Engineer: The target is bacterial ribosomal RNA large subunit methyltransferase H.

Target sequence: MEFDPQRFNGKFVKIEVLGSGTGAPDWVSTGFEVYQKRLPPECRLLLTECPIAKRKKGARAEDYRNAEAEQFTRLLKPSAYVIALDKSGTQIETEALSMRLEKWMMEYPLVQIMIGGPDGLSSAVLRRANWIMSLSTFTFPHFLVRILIAEQIYRAWSVLKNHPYHK

Starting minibinder: DDDDDDEEELEEFIATLKFFAAIDPDSISPDLMEVLAGAFEMVIKKNPGSNPELIEEAIELFEAVVERWRKSR

Analyst: All structures and outcomes here are computed, not measured.

Engineer: Is predicted binding enhanced by the binder substitutions F19N and F20H?

Analyst: No, it is greatly diminished, and the mutant has no reliable placement. In the binder's first helix, F19 lies against target F138, F140, L144 and L148, and F20 against L144. Polar replacements probably suit this greasy patch poorly, though their effects can't be separated.

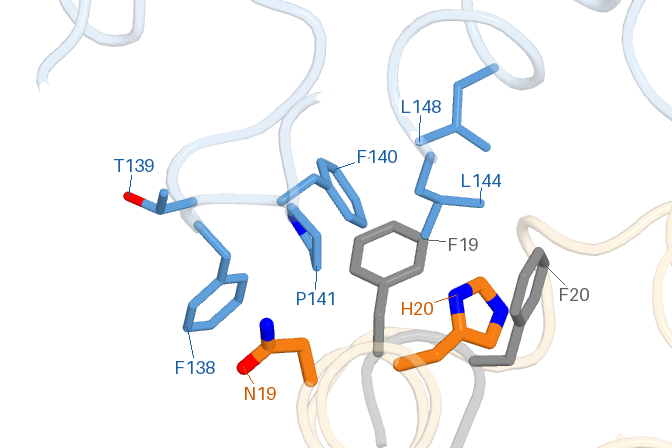
F19N and F20H near target F138, F140, L144 and L148, with old side chains gray, new ones orange and target residues blue. Only one of the repeated predictions is pictured each time, with dashes for its possible hydrogen bonds; a bond that most other predictions lack is treated as absent in the text.

Engineer: Is D31Q with M42Y an upgrade?

Analyst: No, a large predicted downgrade, with no dependable model of the complex. In the second helix, D31 forms a salt bridge with target R38, which neutral glutamine cannot keep. M42 rests on target D26, W27 and T30, where a rigid ring may not fit. Either could be responsible.

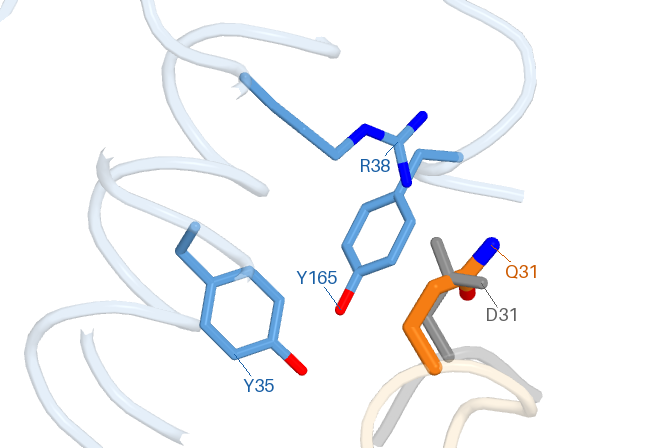
D31Q beside target Y35, R38 and Y165.

Engineer: Does a mutant with E9D and F19Y bind more tightly than the starting design?

Analyst: Yes, it is predicted to, and becomes the best design so far. The shorter D9 still touches target P25, and Y19 keeps phenylalanine's hydrophobic partners while adding a hydroxyl. Binder E12 also gains a hydrogen bond to the backbone of target F143. Neither substitution can take sole credit, and both carry forward.

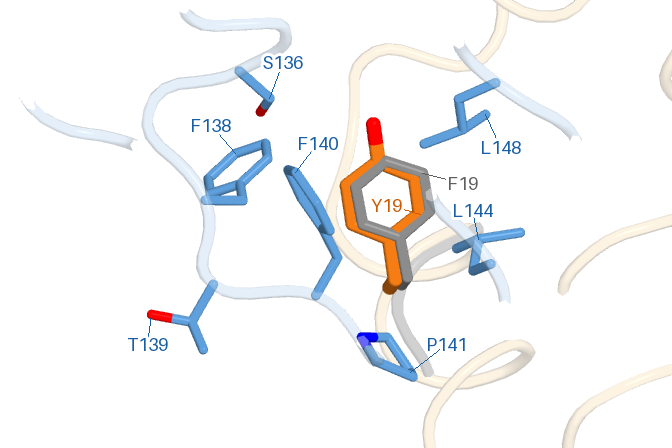
F19Y among target S136, F138, F140, L144 and L148.

Engineer: Would D9Y with T16Y tighten or loosen the grip?

Analyst: Loosen it sharply, by prediction, leaving the binder's position uncertain. D9 meets target P25, while T16 sits against target W27 and L144. Both are small residues, so crowding by either tyrosine is plausible.

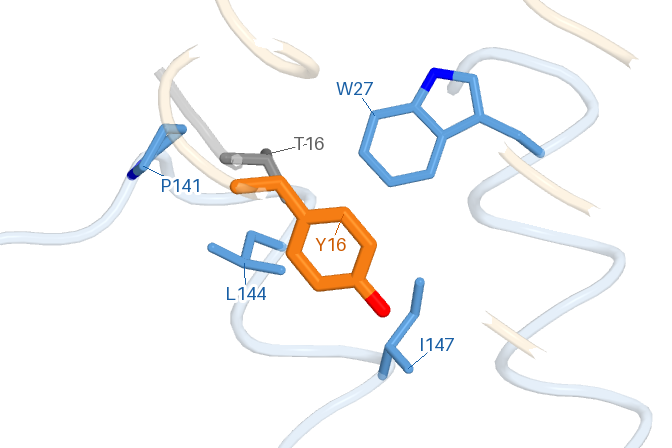
T16Y near target W27, P141, L144 and I147.

Engineer: Do F13T and M42L reduce the binder's affinity?

Analyst: Yes, predicted affinity falls steeply, and no convincing arrangement emerges. Binder F13 and M42 both contact target W27, one from each of the first two helices. Threonine offers far less surface than phenylalanine, and leucine is shorter and more branched than methionine, so the pair may leave that tryptophan poorly covered.

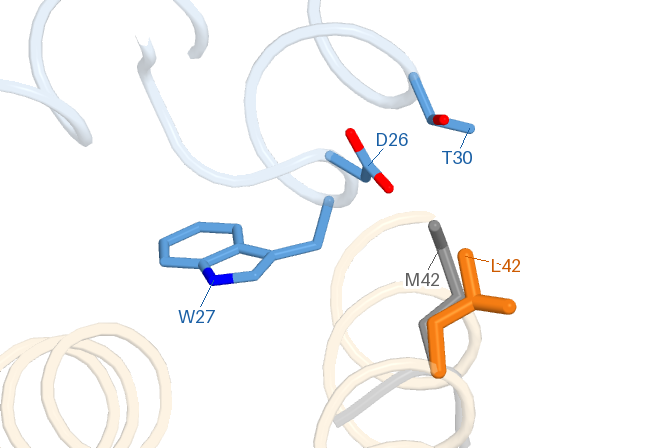
M42L near target D26, W27 and T30, with the mutant laid onto the earlier design's pose.

Engineer: With E12D and F20Y, would you call the binder stronger or weaker?

Analyst: Much weaker in the prediction, without a trustworthy binding position. E12 touches target F143 and hydrogen-bonds to its backbone, which aspartate may be too short to reach. Y20 could bring a hydroxyl against nonpolar target L144, where F20 sits. The pairing leaves the cause open.

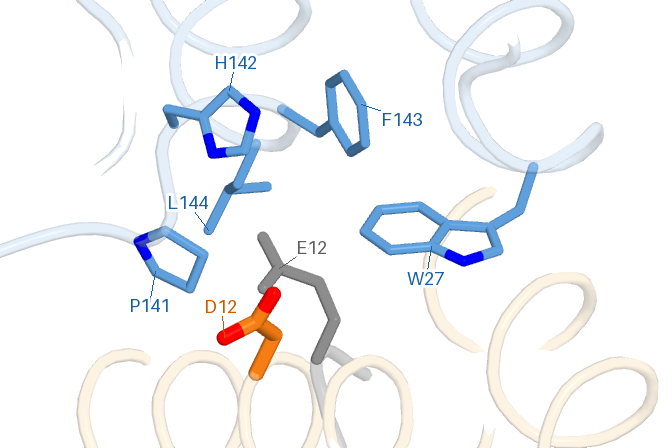
E12D near target P141, H142 and F143.

Engineer: Is predicted binding enhanced by Y19L alone?

Analyst: No, it is strongly diminished, and the mutant can't be placed with confidence. Y19 spans target F138, F140, L144 and L148. Leucine is hydrophobic too, so the inference is that this site needs the breadth of an aromatic ring, which phenylalanine and tyrosine supply.

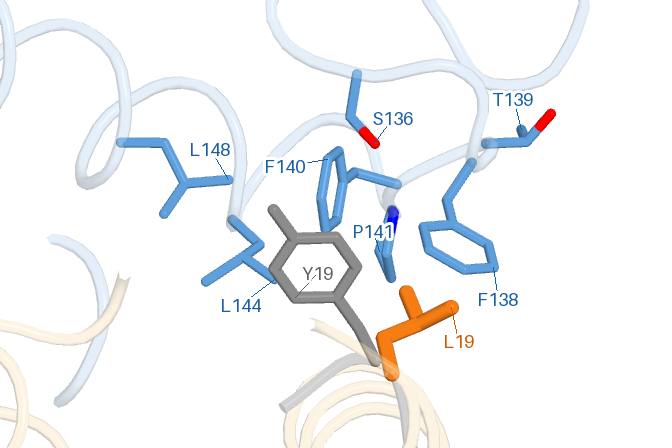
Y19L among target F138, F140, L144 and L148.

Engineer: Is L32Y an upgrade?

Analyst: No, a major predicted downgrade. In the second helix, L32 makes a backbone hydrogen bond with target Y35. Y32 instead bonds to the backbone of target L135 and leans on target F140 and L148, and the binder shifts.

Binder E12 trades target F143 for P25, binder A15 leaves target P141, and binder D9 approaches the like-charged target D26. A new bond from Y19 to the target's T139 backbone evidently doesn't compensate. The larger ring seems to force a poorer overall fit.

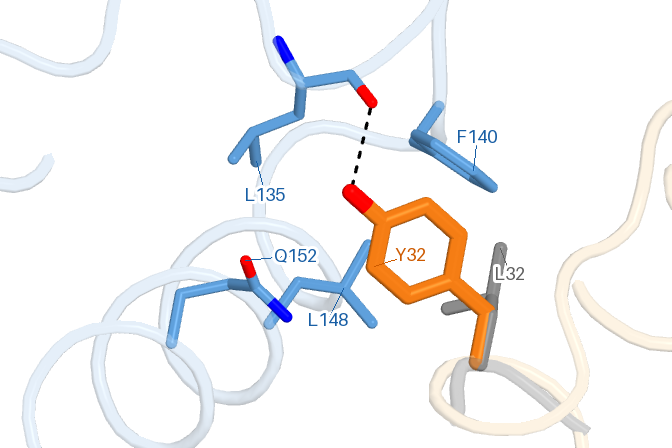
L32Y near target L135, F140 and L148, with the old binder laid onto the new pose.

Engineer: Does a mutant with D1S and A39Y bind more tightly than the best design so far?

Analyst: No, far less tightly as modelled, with no settled placement. D1, at the binder's tip, has no steady target contact, whereas A39 in the second helix lies against target W27. Tyrosine overfilling alanine's space is the likelier explanation, though it isn't tested alone.

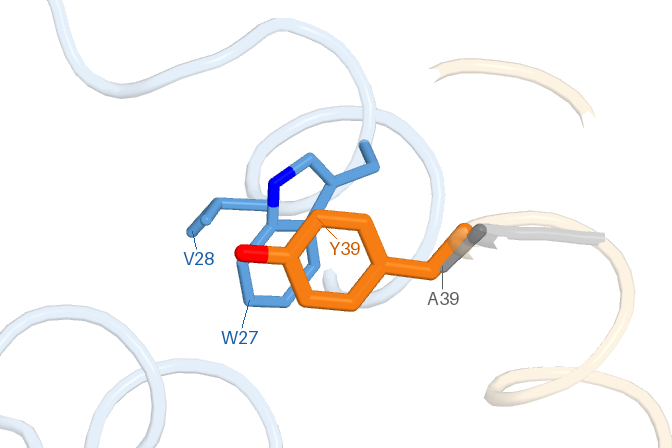
A39Y near target W27 and V28, with the mutant laid onto the earlier design's pose.

Engineer: Would T16S tighten or loosen the grip?

Analyst: Tighten it, the prediction says, so this becomes the best design so far. Serine keeps threonine's contacts with target W27 and L144, while binder E12 loses its hydrogen bond to target F143. The contacts don't explain the gain. Dropping a methyl group may ease a snug spot, consistent with the loss when tyrosine is there.

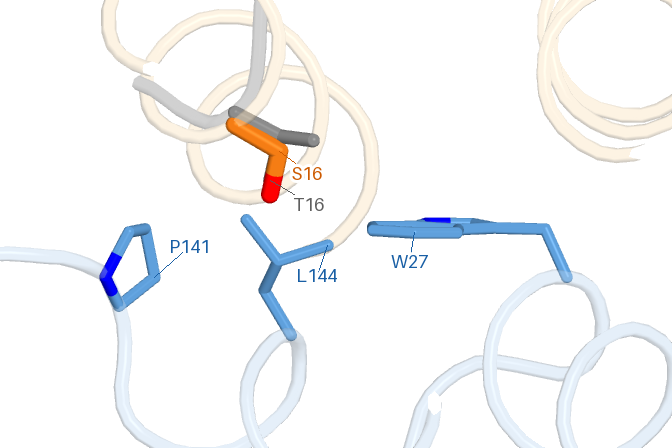
T16S near target W27, P141 and L144.

Engineer: Does F20P reduce affinity?

Analyst: Yes, computed affinity drops drastically, and the complex can't be modelled reliably. F20 now touches target L144 and L148. Proline removes that ring and lacks the backbone NH that helical hydrogen bonding needs, so it may also distort the helix carrying Y19.

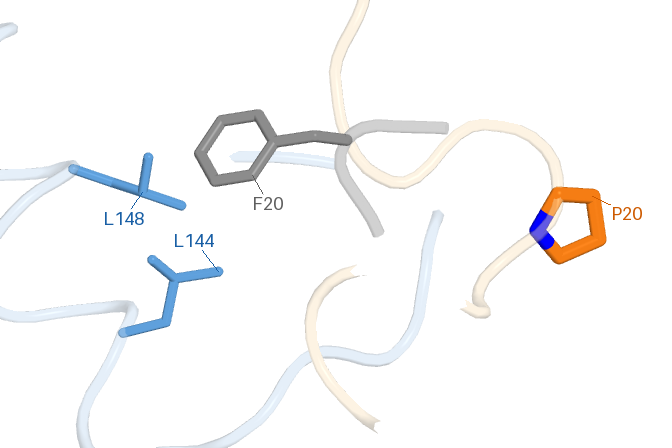
F20P near target L144 and L148, with the mutant laid onto the earlier design's pose.

Engineer: With F20L and A58I, is the binder stronger or weaker?

Analyst: Stronger by prediction, making this the best design so far. L20 keeps target L144 but gives up L148. Neighbouring Y19 gains a hydrogen bond to target S136 and contacts with target T139 and P141, so leucine may give it room to settle. Position 58, in the third helix, has no steady target contact before or after, but could act through the fold. Both carry forward, with credit unresolved.

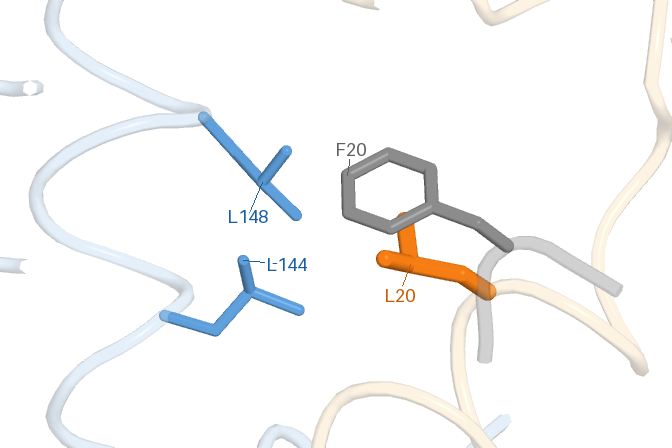
F20L beside target L144 and L148.

Engineer: Is predicted binding enhanced by I23V?

Analyst: No, it is essentially unaltered, and I23 stays. Both side chains touch target F138 from the loop after the first helix, so isoleucine's extra carbon seems to matter little.

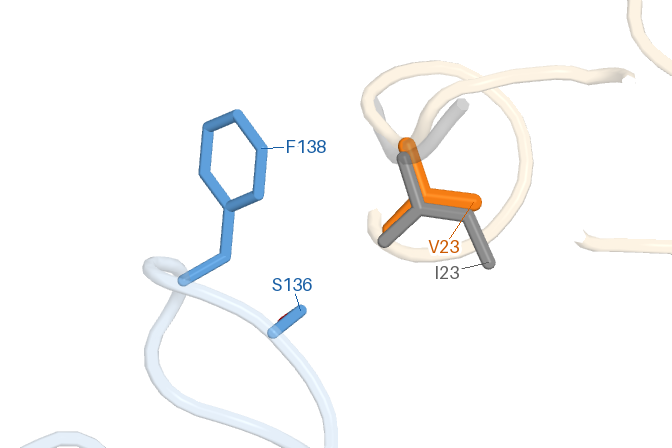
I23V near target S136 and F138.

Engineer: Is I55L an upgrade?

Analyst: No, more of a predicted sidegrade, and I55 is kept. Neither residue makes steady target contact from the third helix, and the two are alike in size and greasiness.

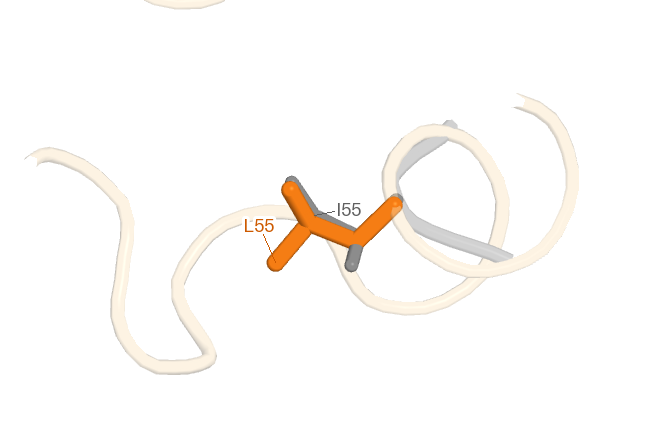
I55L, with no target residue close enough to draw.

Engineer: Does L32Y, now made on the best design so far, bind more tightly?

Analyst: No, the prediction is much less tightly. L32 now rests on target L148 and E151, and tyrosine adds target Y35 and I147. Binder A15 and S29 pick up target P141 and Y165, respectively, but Y19 loses its bond to target S136 and its contacts with T139 and P141. Extra bulk at position 32 appears to come at Y19's expense.

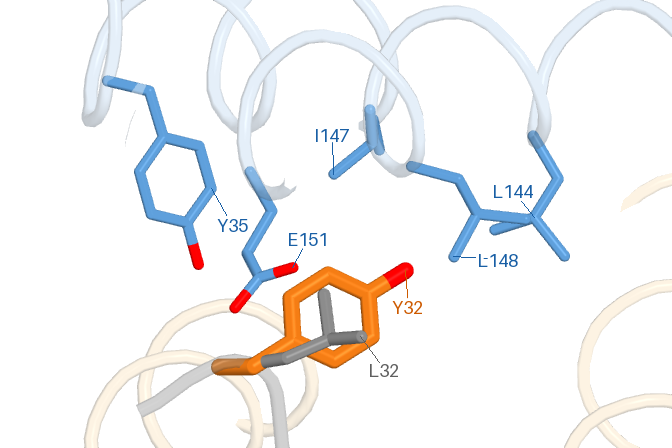
L32Y among target Y35, I147, L148 and E151.

Engineer: Would L32Y together with L36M tighten or loosen the grip?

Analyst: Loosen it greatly, as modelled. Y32 adds target I147 to leucine's partners, and M36, a helical turn along, settles against target L144, which L36 only grazes. Yet binder L20 loses L144, and Y19 again loses target S136 and T139. Methionine doesn't rescue the tyrosine, and its own effect is unknown.

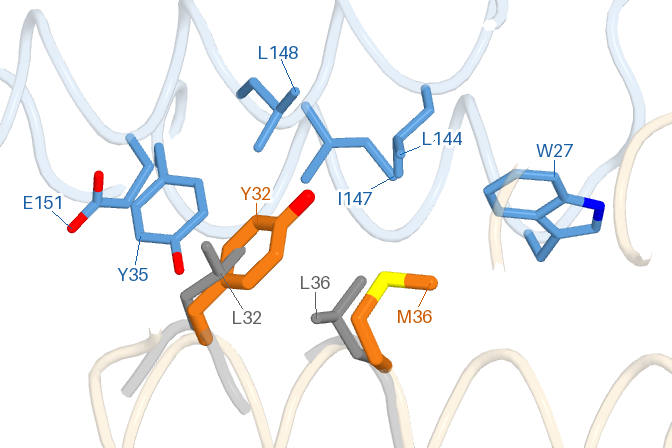
L32Y and L36M near target L144, I147, L148 and E151.

Engineer: Which design is best overall?

Analyst: The one carrying E9D, T16S, F19Y, F20L and A58I. It has a confidently modelled interface and is predicted to bind far better than the start.

Final sequence: DDDDDDEEDLEEFIASLKYLAAIDPDSISPDLMEVLAGAFEMVIKKNPGSNPELIEEIIELFEAVVERWRKSR

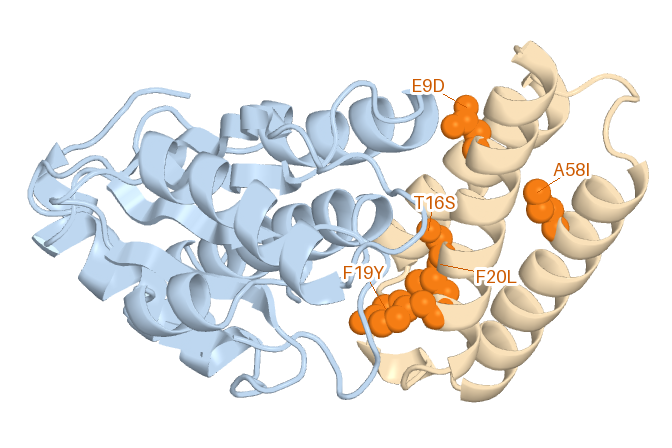
The whole final complex, with the target pale blue, the binder pale orange and side chains that differ from the start as orange spheres.

Engineer: What does this target want from a binder?

Analyst: The predictions favor covering two hydrophobic areas without crowding them. At the target's F138, F140, L144 and L148 patch, they favor an aromatic ring at binder position 19, with tyrosine also able to hydrogen-bond to target S136. Around it, the best design has small serine at 16, leucine at 20 and 32, and isoleucine at 23, where valine does about as well.

Target W27 is covered by binder F13, A39, M42 and V43, while binder D31 supplies a negative charge for target R38. These look worth keeping, although the evidence for F13, D31, A39 and M42 comes from paired substitutions, and V43 is untested.

The clearest things to avoid are leucine at 19, proline at 20 and tyrosine at 32. Tyrosine at 16 or 39 is also suspect. Added contacts are not favored when they disturb the fit of their neighbours.